Client: Which surface does the nanobody cover on this cold-shock protein from Dermacoccaceae?

The target sequence is MTHHTQASVHRFDEAAFTGELITDAGRVLPFDADAFARSGLRTLRVGQRLNVDHGPDGIRRLWIEGIGTGQQIR

The starting nanobody is EVQLVESGGGLVQPGGSLRLSCVGSGRISSFIFMGWYRQAPGQEPEFLARILSDGLTFYADSVKGRFTISRDLAKSTVYLQMDYLKPEDTAVYYCNALSRSGPRAAWGQGTQVTVSS

Folding the sequences together gives this model.
């Protein structure tokens, strides 16, 4: 069973970089600034579509295809 | 109580390089990320680069390969090395940081970068 789903941004706090997503099934998923920061996205808008991986502890990853590949710094 | 100050901006010819610095003041106990954005007149702010507390970095496609984010934790400083500058890189460059102890990101005042022949 995959935990991958699509969701829309329900709320985004641009000062704190936190917010909520709502899945197509209607589930509201909060995300913290760490999850946002790891997405590589510059900002989010209410209604923006995202891919989401989530687990029991909340959102593990949110992304748009082709954006957010990280690089390790020495 | 964290304040950020950018420096290193200026006028440079196309193909040139600049290194921006962002120095934090106050007490920084930890951060989730530090990063760089820019805004040109009449345009929305553009994300450039971000470095997370574990050292993972992200870059916008528009600057990948030309810009390098780095940091010196002992100096509370994040850097943006900008190479092969183009006129479209002209903008005010801002750094930001989000600490785990504060509810809001801190932003610097901005430093102007102008790329013109």
């Amino acid at each position: 069973m995959t935990h991958h789903t699509q969701a829309s941004v329900h709320r985004f706090d641009e000062a704190a970089f936190t917010g909520e997503l709502i899945t197509d099934a209607g589930r509201v998923l909060p995300f913290d600034a760490d999850a946002f920061a790891r997405s590589g996205l510059r900002t989010l808008r209410v209604g923006q579509r995202l891919n989401v991986d989530h687990g029991p502890d909340g959102i593990r990853r949110l992304w748009i295809e082709g954006i957010g590949t990280g690089q390790q710094i020495r | 109580e964290v304040q950020l100050v950018e420096s290193g901006g200026g006028l440079v010819q196309p193909g040139g390089s600049l290194r921006l610095s962002c120095v934090g003041s106050g007490r920084i106990s930890s951060f989730i990320f530090m990063g760089w954005y820019r805004q040109a007149p009449g345009q929305e702010p553009e994300f450039l680069a971000r470095i997370l507390s574990d050292g993972l970095t992200f870059y916008a496609d528009s600057v990948k390969g030309r810009f390098t984010i780095s940091r010196d934790l002992a100096k509370s400083t994040v850097y943006l090395q900008m190479d092969y500058l183009k006129p479209e890189d002209t903008a005010v460059y801002y750094c930001n940081a989000l600490s785990r102890s504060g509810p809001r990101a801190a932003w610097g005042q901005g430093t102007q970068v102008t790329v013109s022949s």

Consultant: It covers the target's A15 to F17, a short helix and following loop from A33 to R42, and a loop near the C-terminus around G70 and I73. Numbering runs sequentially along each chain, without an antibody scheme. All structures and binding outcomes here come from computed models of the complex, not from measurements.

Client: What does L56I do, in the binder's CDR2?

Consultant: Predicted affinity is essentially unchanged, so the start remains the running best. Leucine lies against target G70 and Q71, whereas isoleucine only grazes R38. Neighbouring binder residues also lose contacts with target Q72 and I73; why that costs so little is unclear.

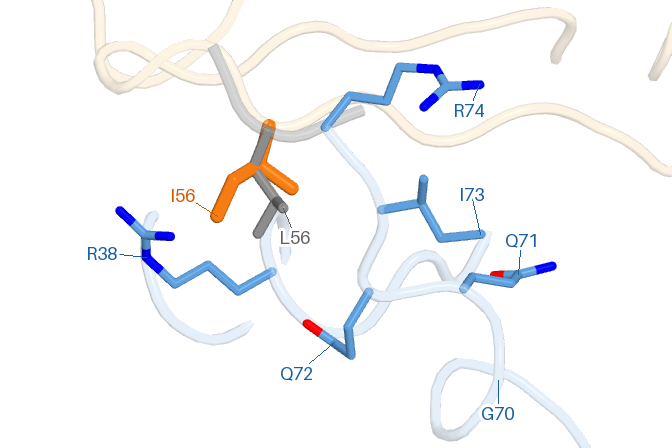
L56I near target R38 and G70 to R74, with the old side chain gray, the new one orange and target residues blue. These views use one predicted model apiece and draw its polar contacts as dashes; some don't hold up in repeat predictions, and the text doesn't count them.

Client: What about L52E/L98P/P103T, across CDR2 and CDR3?

Consultant: That variant comes out behind in the prediction, with no reliable binding mode. Originally, binder L52 rests on target A37 and R38, L98 rests on F17, and P103 skims A15 and A16. A charge or a proline may disturb those nonpolar contacts, but no single mutation can be blamed.

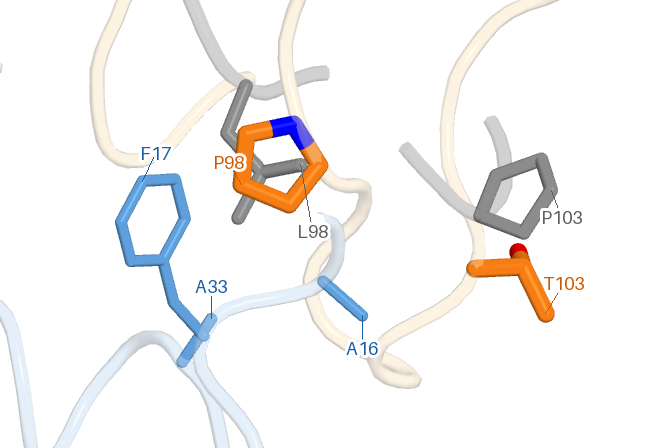
L98P and P103T with target A16, F17 and A33.

Client: And I32V/R50I/Y59F?

Consultant: It is a poorer predicted binder, and its placement is uncertain. Binder I32 normally meets target A33 and D34, and Y59 brushes Q71. R50 donates hydrogen bonds to the target backbone at A37 and L41, which an isoleucine side chain cannot do. That is a plausible cause, though not an isolated one.

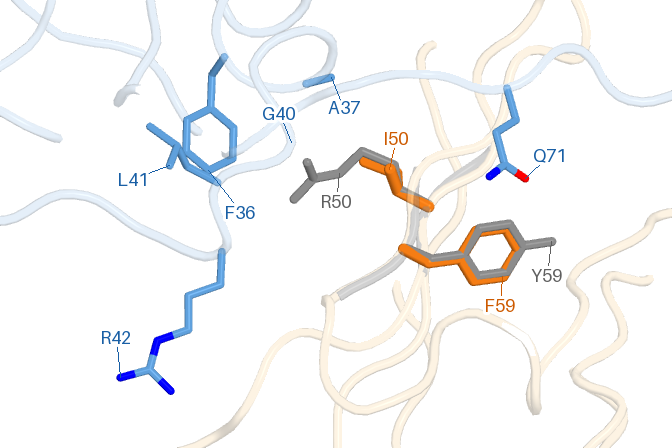
R50I and Y59F laid onto the earlier pose, near target A37, L41 and Q71.

Client: How does R104T fare in CDR3?

Consultant: It is expected to make little difference and is not carried forward. Threonine sits against target A15 just as arginine does, suggesting that this contact needs neither length nor charge.

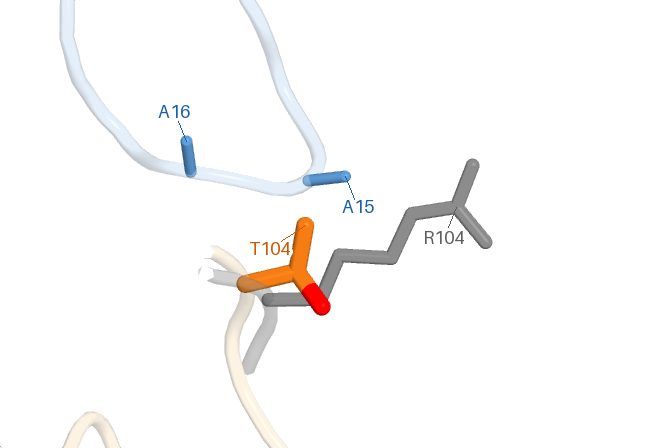
R104T beside target A15 and A16.

Client: What happens with L52W?

Consultant: The mutation is expected to reduce affinity. Leucine fits against target A37 and R38, while the tryptophan variant finds no dependable position. The large ring probably lacks room against the helix.

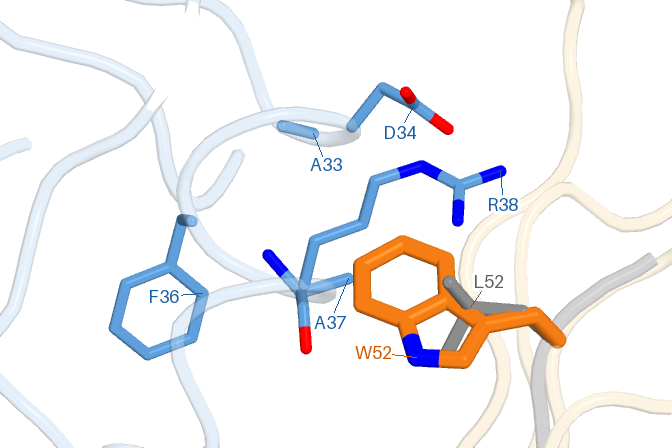
L52W laid onto the earlier pose, beside target D34, A37 and R38.

Client: How about L52I/Y59W/L98D?

Consultant: Predicted affinity decreases, and the modelled complex is unreliable. Isoleucine changes the shape facing target A37 and R38, tryptophan enlarges a marginal contact with Q71, and aspartate puts a charge where leucine meets F17. Any of these could contribute.

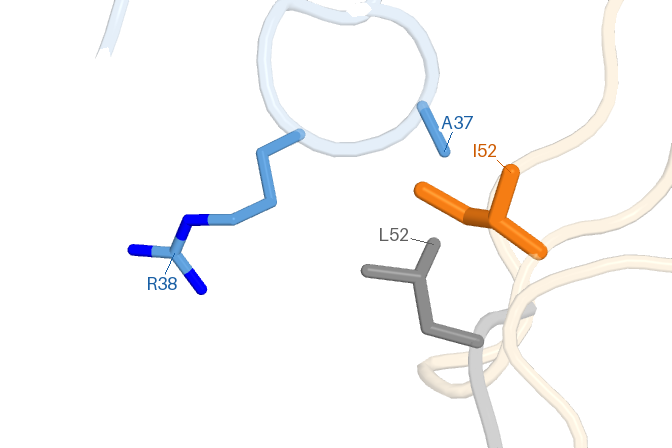
L52I next to target A37 and R38.

Client: What does N96R do in CDR3?

Consultant: It comes out ahead in the prediction and becomes the running best. Asparagine hardly reaches target F17, but the longer arginine lies against it, a pairing that suits an aromatic ring. Binder R100 also gains a salt bridge to target D34, while binder F33 loses contact with A37. The added reach probably helps.

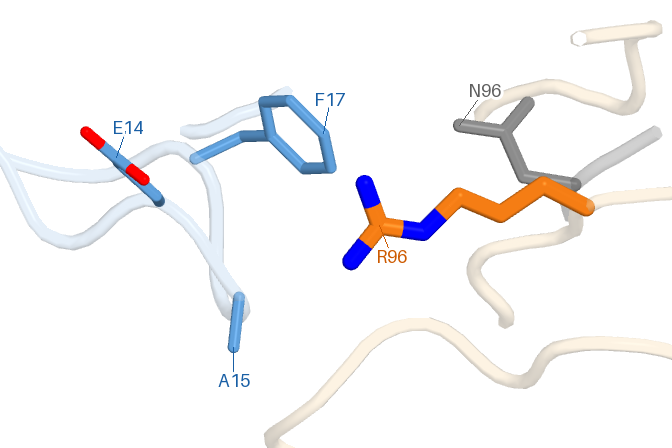
N96R with target E14, A15 and F17.

Client: On that background, what about I32V/T57V/L98M?

Consultant: The combination is expected to enhance affinity, so all three join N96R in the running best. Binder V32 keeps the contacts with target A33 and D34. V57 still rests on I73 and restores a backbone hydrogen bond to Q71. Flexible M98 settles onto A16 and F17, which leucine only grazes in the N96R design. Binder F33 regains target A37, and the R100 salt bridge disappears. Closer nonpolar packing may explain the gain, but the credit cannot be divided.

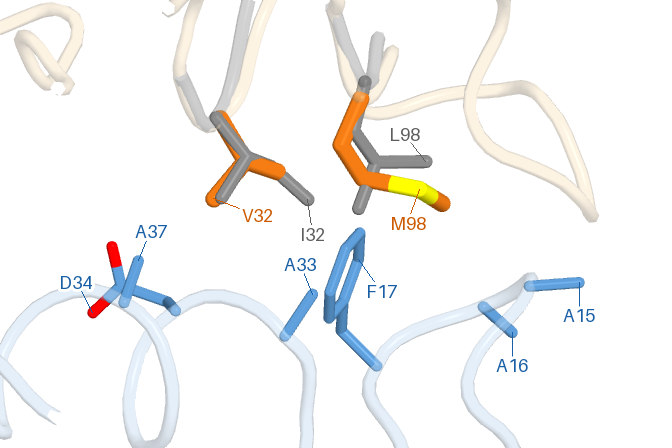
I32V and L98M near target A16, F17, A33 and D34.

Client: And V32I/L56I/R96N?

Consultant: That set is expected to hurt. Binder position 32 keeps its partners, but I56 leaves target G70 and Q71, and N96 scarcely reaches F17. Binder M98 also loses F17, and I51 loses I73. Given the earlier single mutations, removing the arginine is the likeliest cause, although this variant does not isolate it.

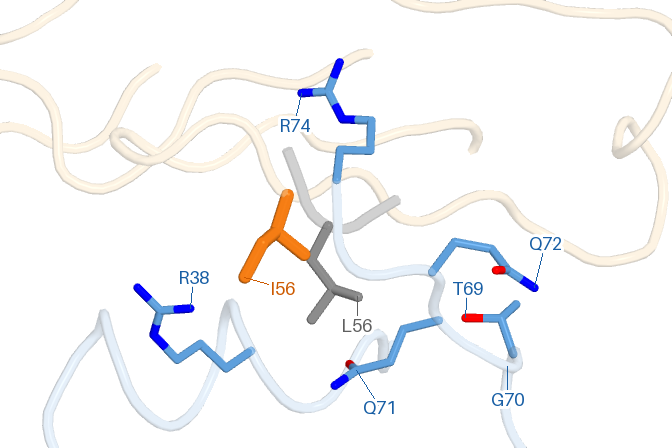
L56I near target R38, G70, Q71 and Q72.

Client: What does G55P do in CDR2?

Consultant: It makes a poorer predicted binder. Glycine forms a backbone hydrogen bond with target I73; proline, which has no amide hydrogen, merely rests against it. Binder D54 also loses its backbone bond to Q72. New contacts from binder R50 and L56 apparently do not compensate.

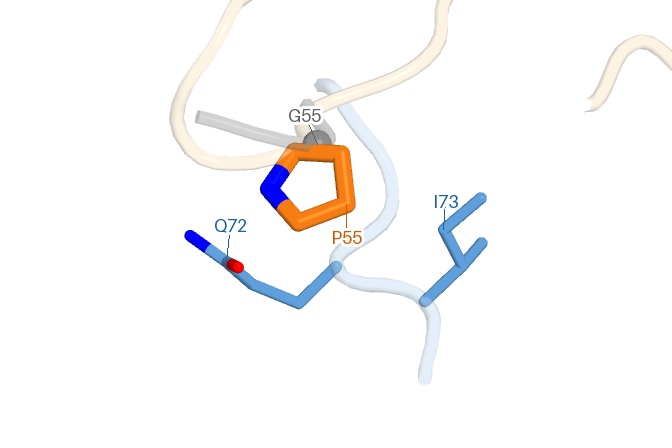
G55P beside target Q72 and I73.

Client: How does R50K/I51T/L52V fare?

Consultant: Predicted affinity decreases sharply, and no trustworthy arrangement emerges. In the running best, these binder residues span two regions: R50 bonds to the backbone of target L41, L52 meets A37 and R38, and I51 meets I73. All three replacements are smaller and may leave gaps.

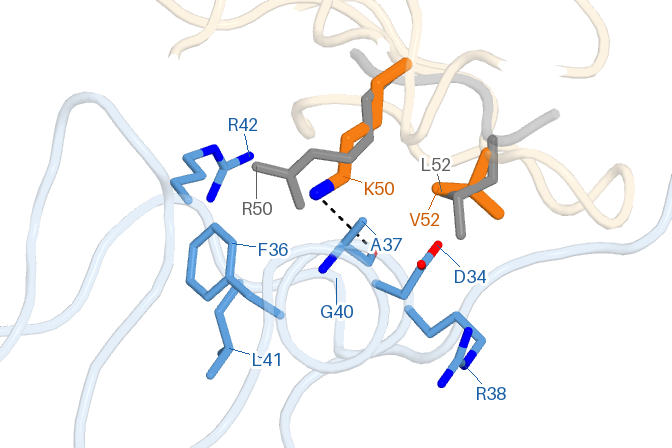
R50K and L52V near target A37, R38 and L41.

Client: And R50K alone?

Consultant: It too falls far behind in the prediction, without a convincing placement, so this mutation could account for the preceding loss. Lysine keeps the positive charge, but lacks arginine's flat, branched tip. That geometry is probably needed to lie against target A37 while bonding to the L41 backbone.

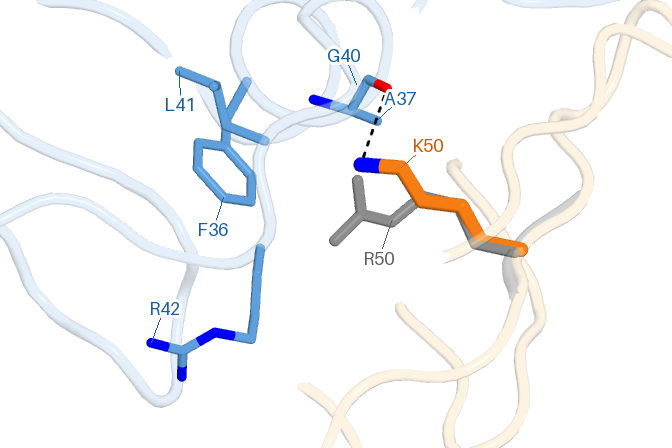
R50K with target F36, A37 and G40 to R42.

Client: What about A105P in CDR3?

Consultant: It is expected to hurt badly. Alanine touches target F17 and makes a backbone hydrogen bond with A15. Proline touches A16 and F17 but loses that bond, and binder M98 shifts from those two residues to target A33. As at position 55, extra packing seems a poor substitute for backbone pairing.

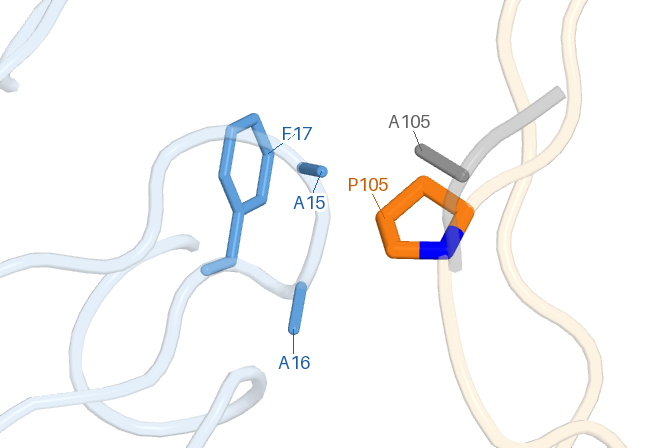
A105P beside target A15, A16 and F17.

Client: What does F58L do in CDR2?

Consultant: The variant is a much poorer predicted binder. Phenylalanine spans target R38, G40, T69 and G70, whereas with leucine the binding mode becomes uncertain. Glycines leave the backbone exposed, and a flat ring probably covers it better than a small branched side chain.

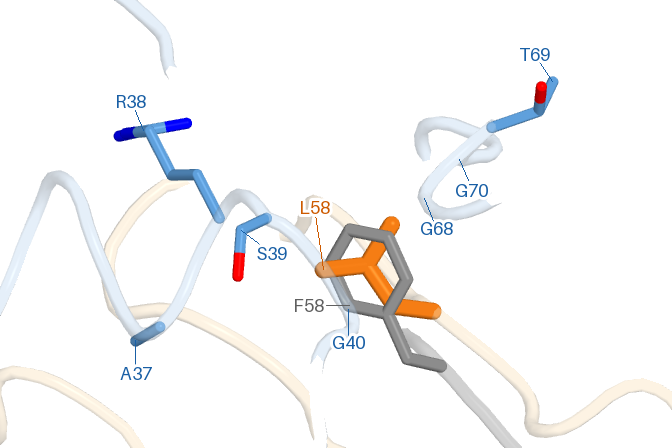
F58L near target R38, G40, T69 and G70.

Client: And F58W?

Consultant: Predicted affinity increases, and the mutation joins the running best. Tryptophan retains phenylalanine's partners, extends to target S39, I67 and G68, and donates a hydrogen bond to the R38 backbone. Nearby, binder Y59 takes over contact with target Q71 from L56, which gains R38; farther off, M98 loses F17. A broader ring with a donor seems well suited to this spot.

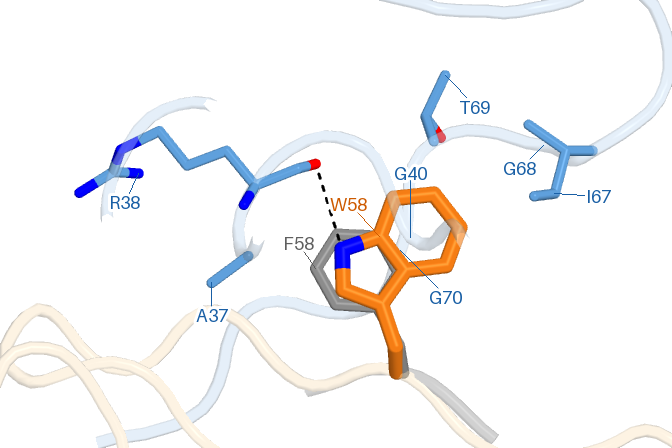
F58W with target R38, G40 and I67 to G70.

Client: What happens with W58Y?

Consultant: It is expected to reduce affinity substantially. Tyrosine keeps a hydrogen bond to the target's R38 backbone but misses S39 and I67. Binder L56 also loses target R38 and G70, and binder R71 loses its bond to the R74 backbone. The donor alone appears insufficient without tryptophan's breadth.

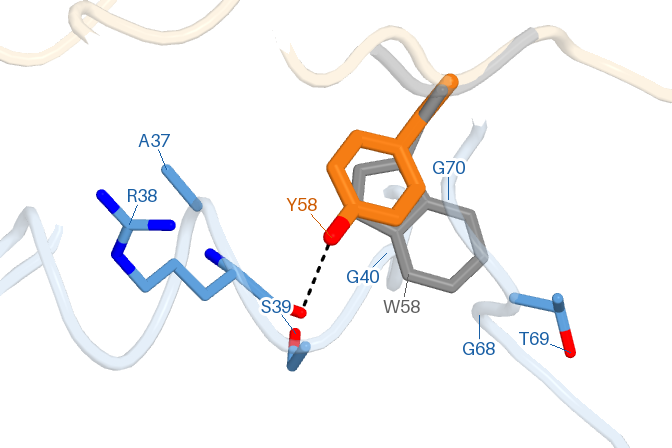
W58Y with target R38 to G40 and G68 to G70.

Client: Which design is best overall?

Consultant: The one carrying I32V/T57V/F58W/N96R/L98M. It comes out far ahead of the start in the prediction, though confidence in its modelled interface is only moderate.

Its sequence is EVQLVESGGGLVQPGGSLRLSCVGSGRISSFVFMGWYRQAPGQEPEFLARILSDGLVWYADSVKGRFTISRDLAKSTVYLQMDYLKPEDTAVYYCRAMSRSGPRAAWGQGTQVTVSS

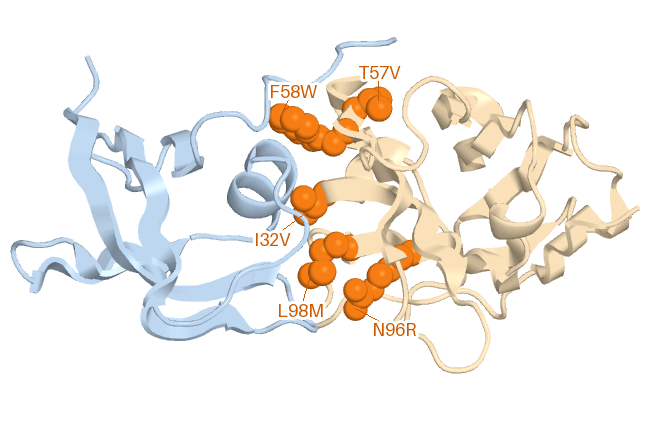
The final complex, with the target pale blue, the binder pale orange and side chains differing from the start as orange spheres.

Client: So what does this target want from a binder?

Consultant: The predictions favor an interface centred on CDR2: tryptophan at binder position 58 between the target's R38 and G70 regions, arginine at 50 reaching the L41 backbone, and leucine at 52 against A37 and R38. Binder G55 and V57 pair with the target's C-terminal loop through their backbones.

Around target A15 to F17, they favor a long arginine at binder position 96 and alanine's backbone bond at 105. Valine at 32 and 57 and methionine at 98 are supported only as a group, while 56 and 104 each tolerate the substitution tried there.

They argue against proline at binder positions 55 and 105, lysine at 50, a bulky ring at 52, and smaller side chains at 58. Much of this target's surface is exposed backbone, so even a conservative swap can lose the shape needed to meet it.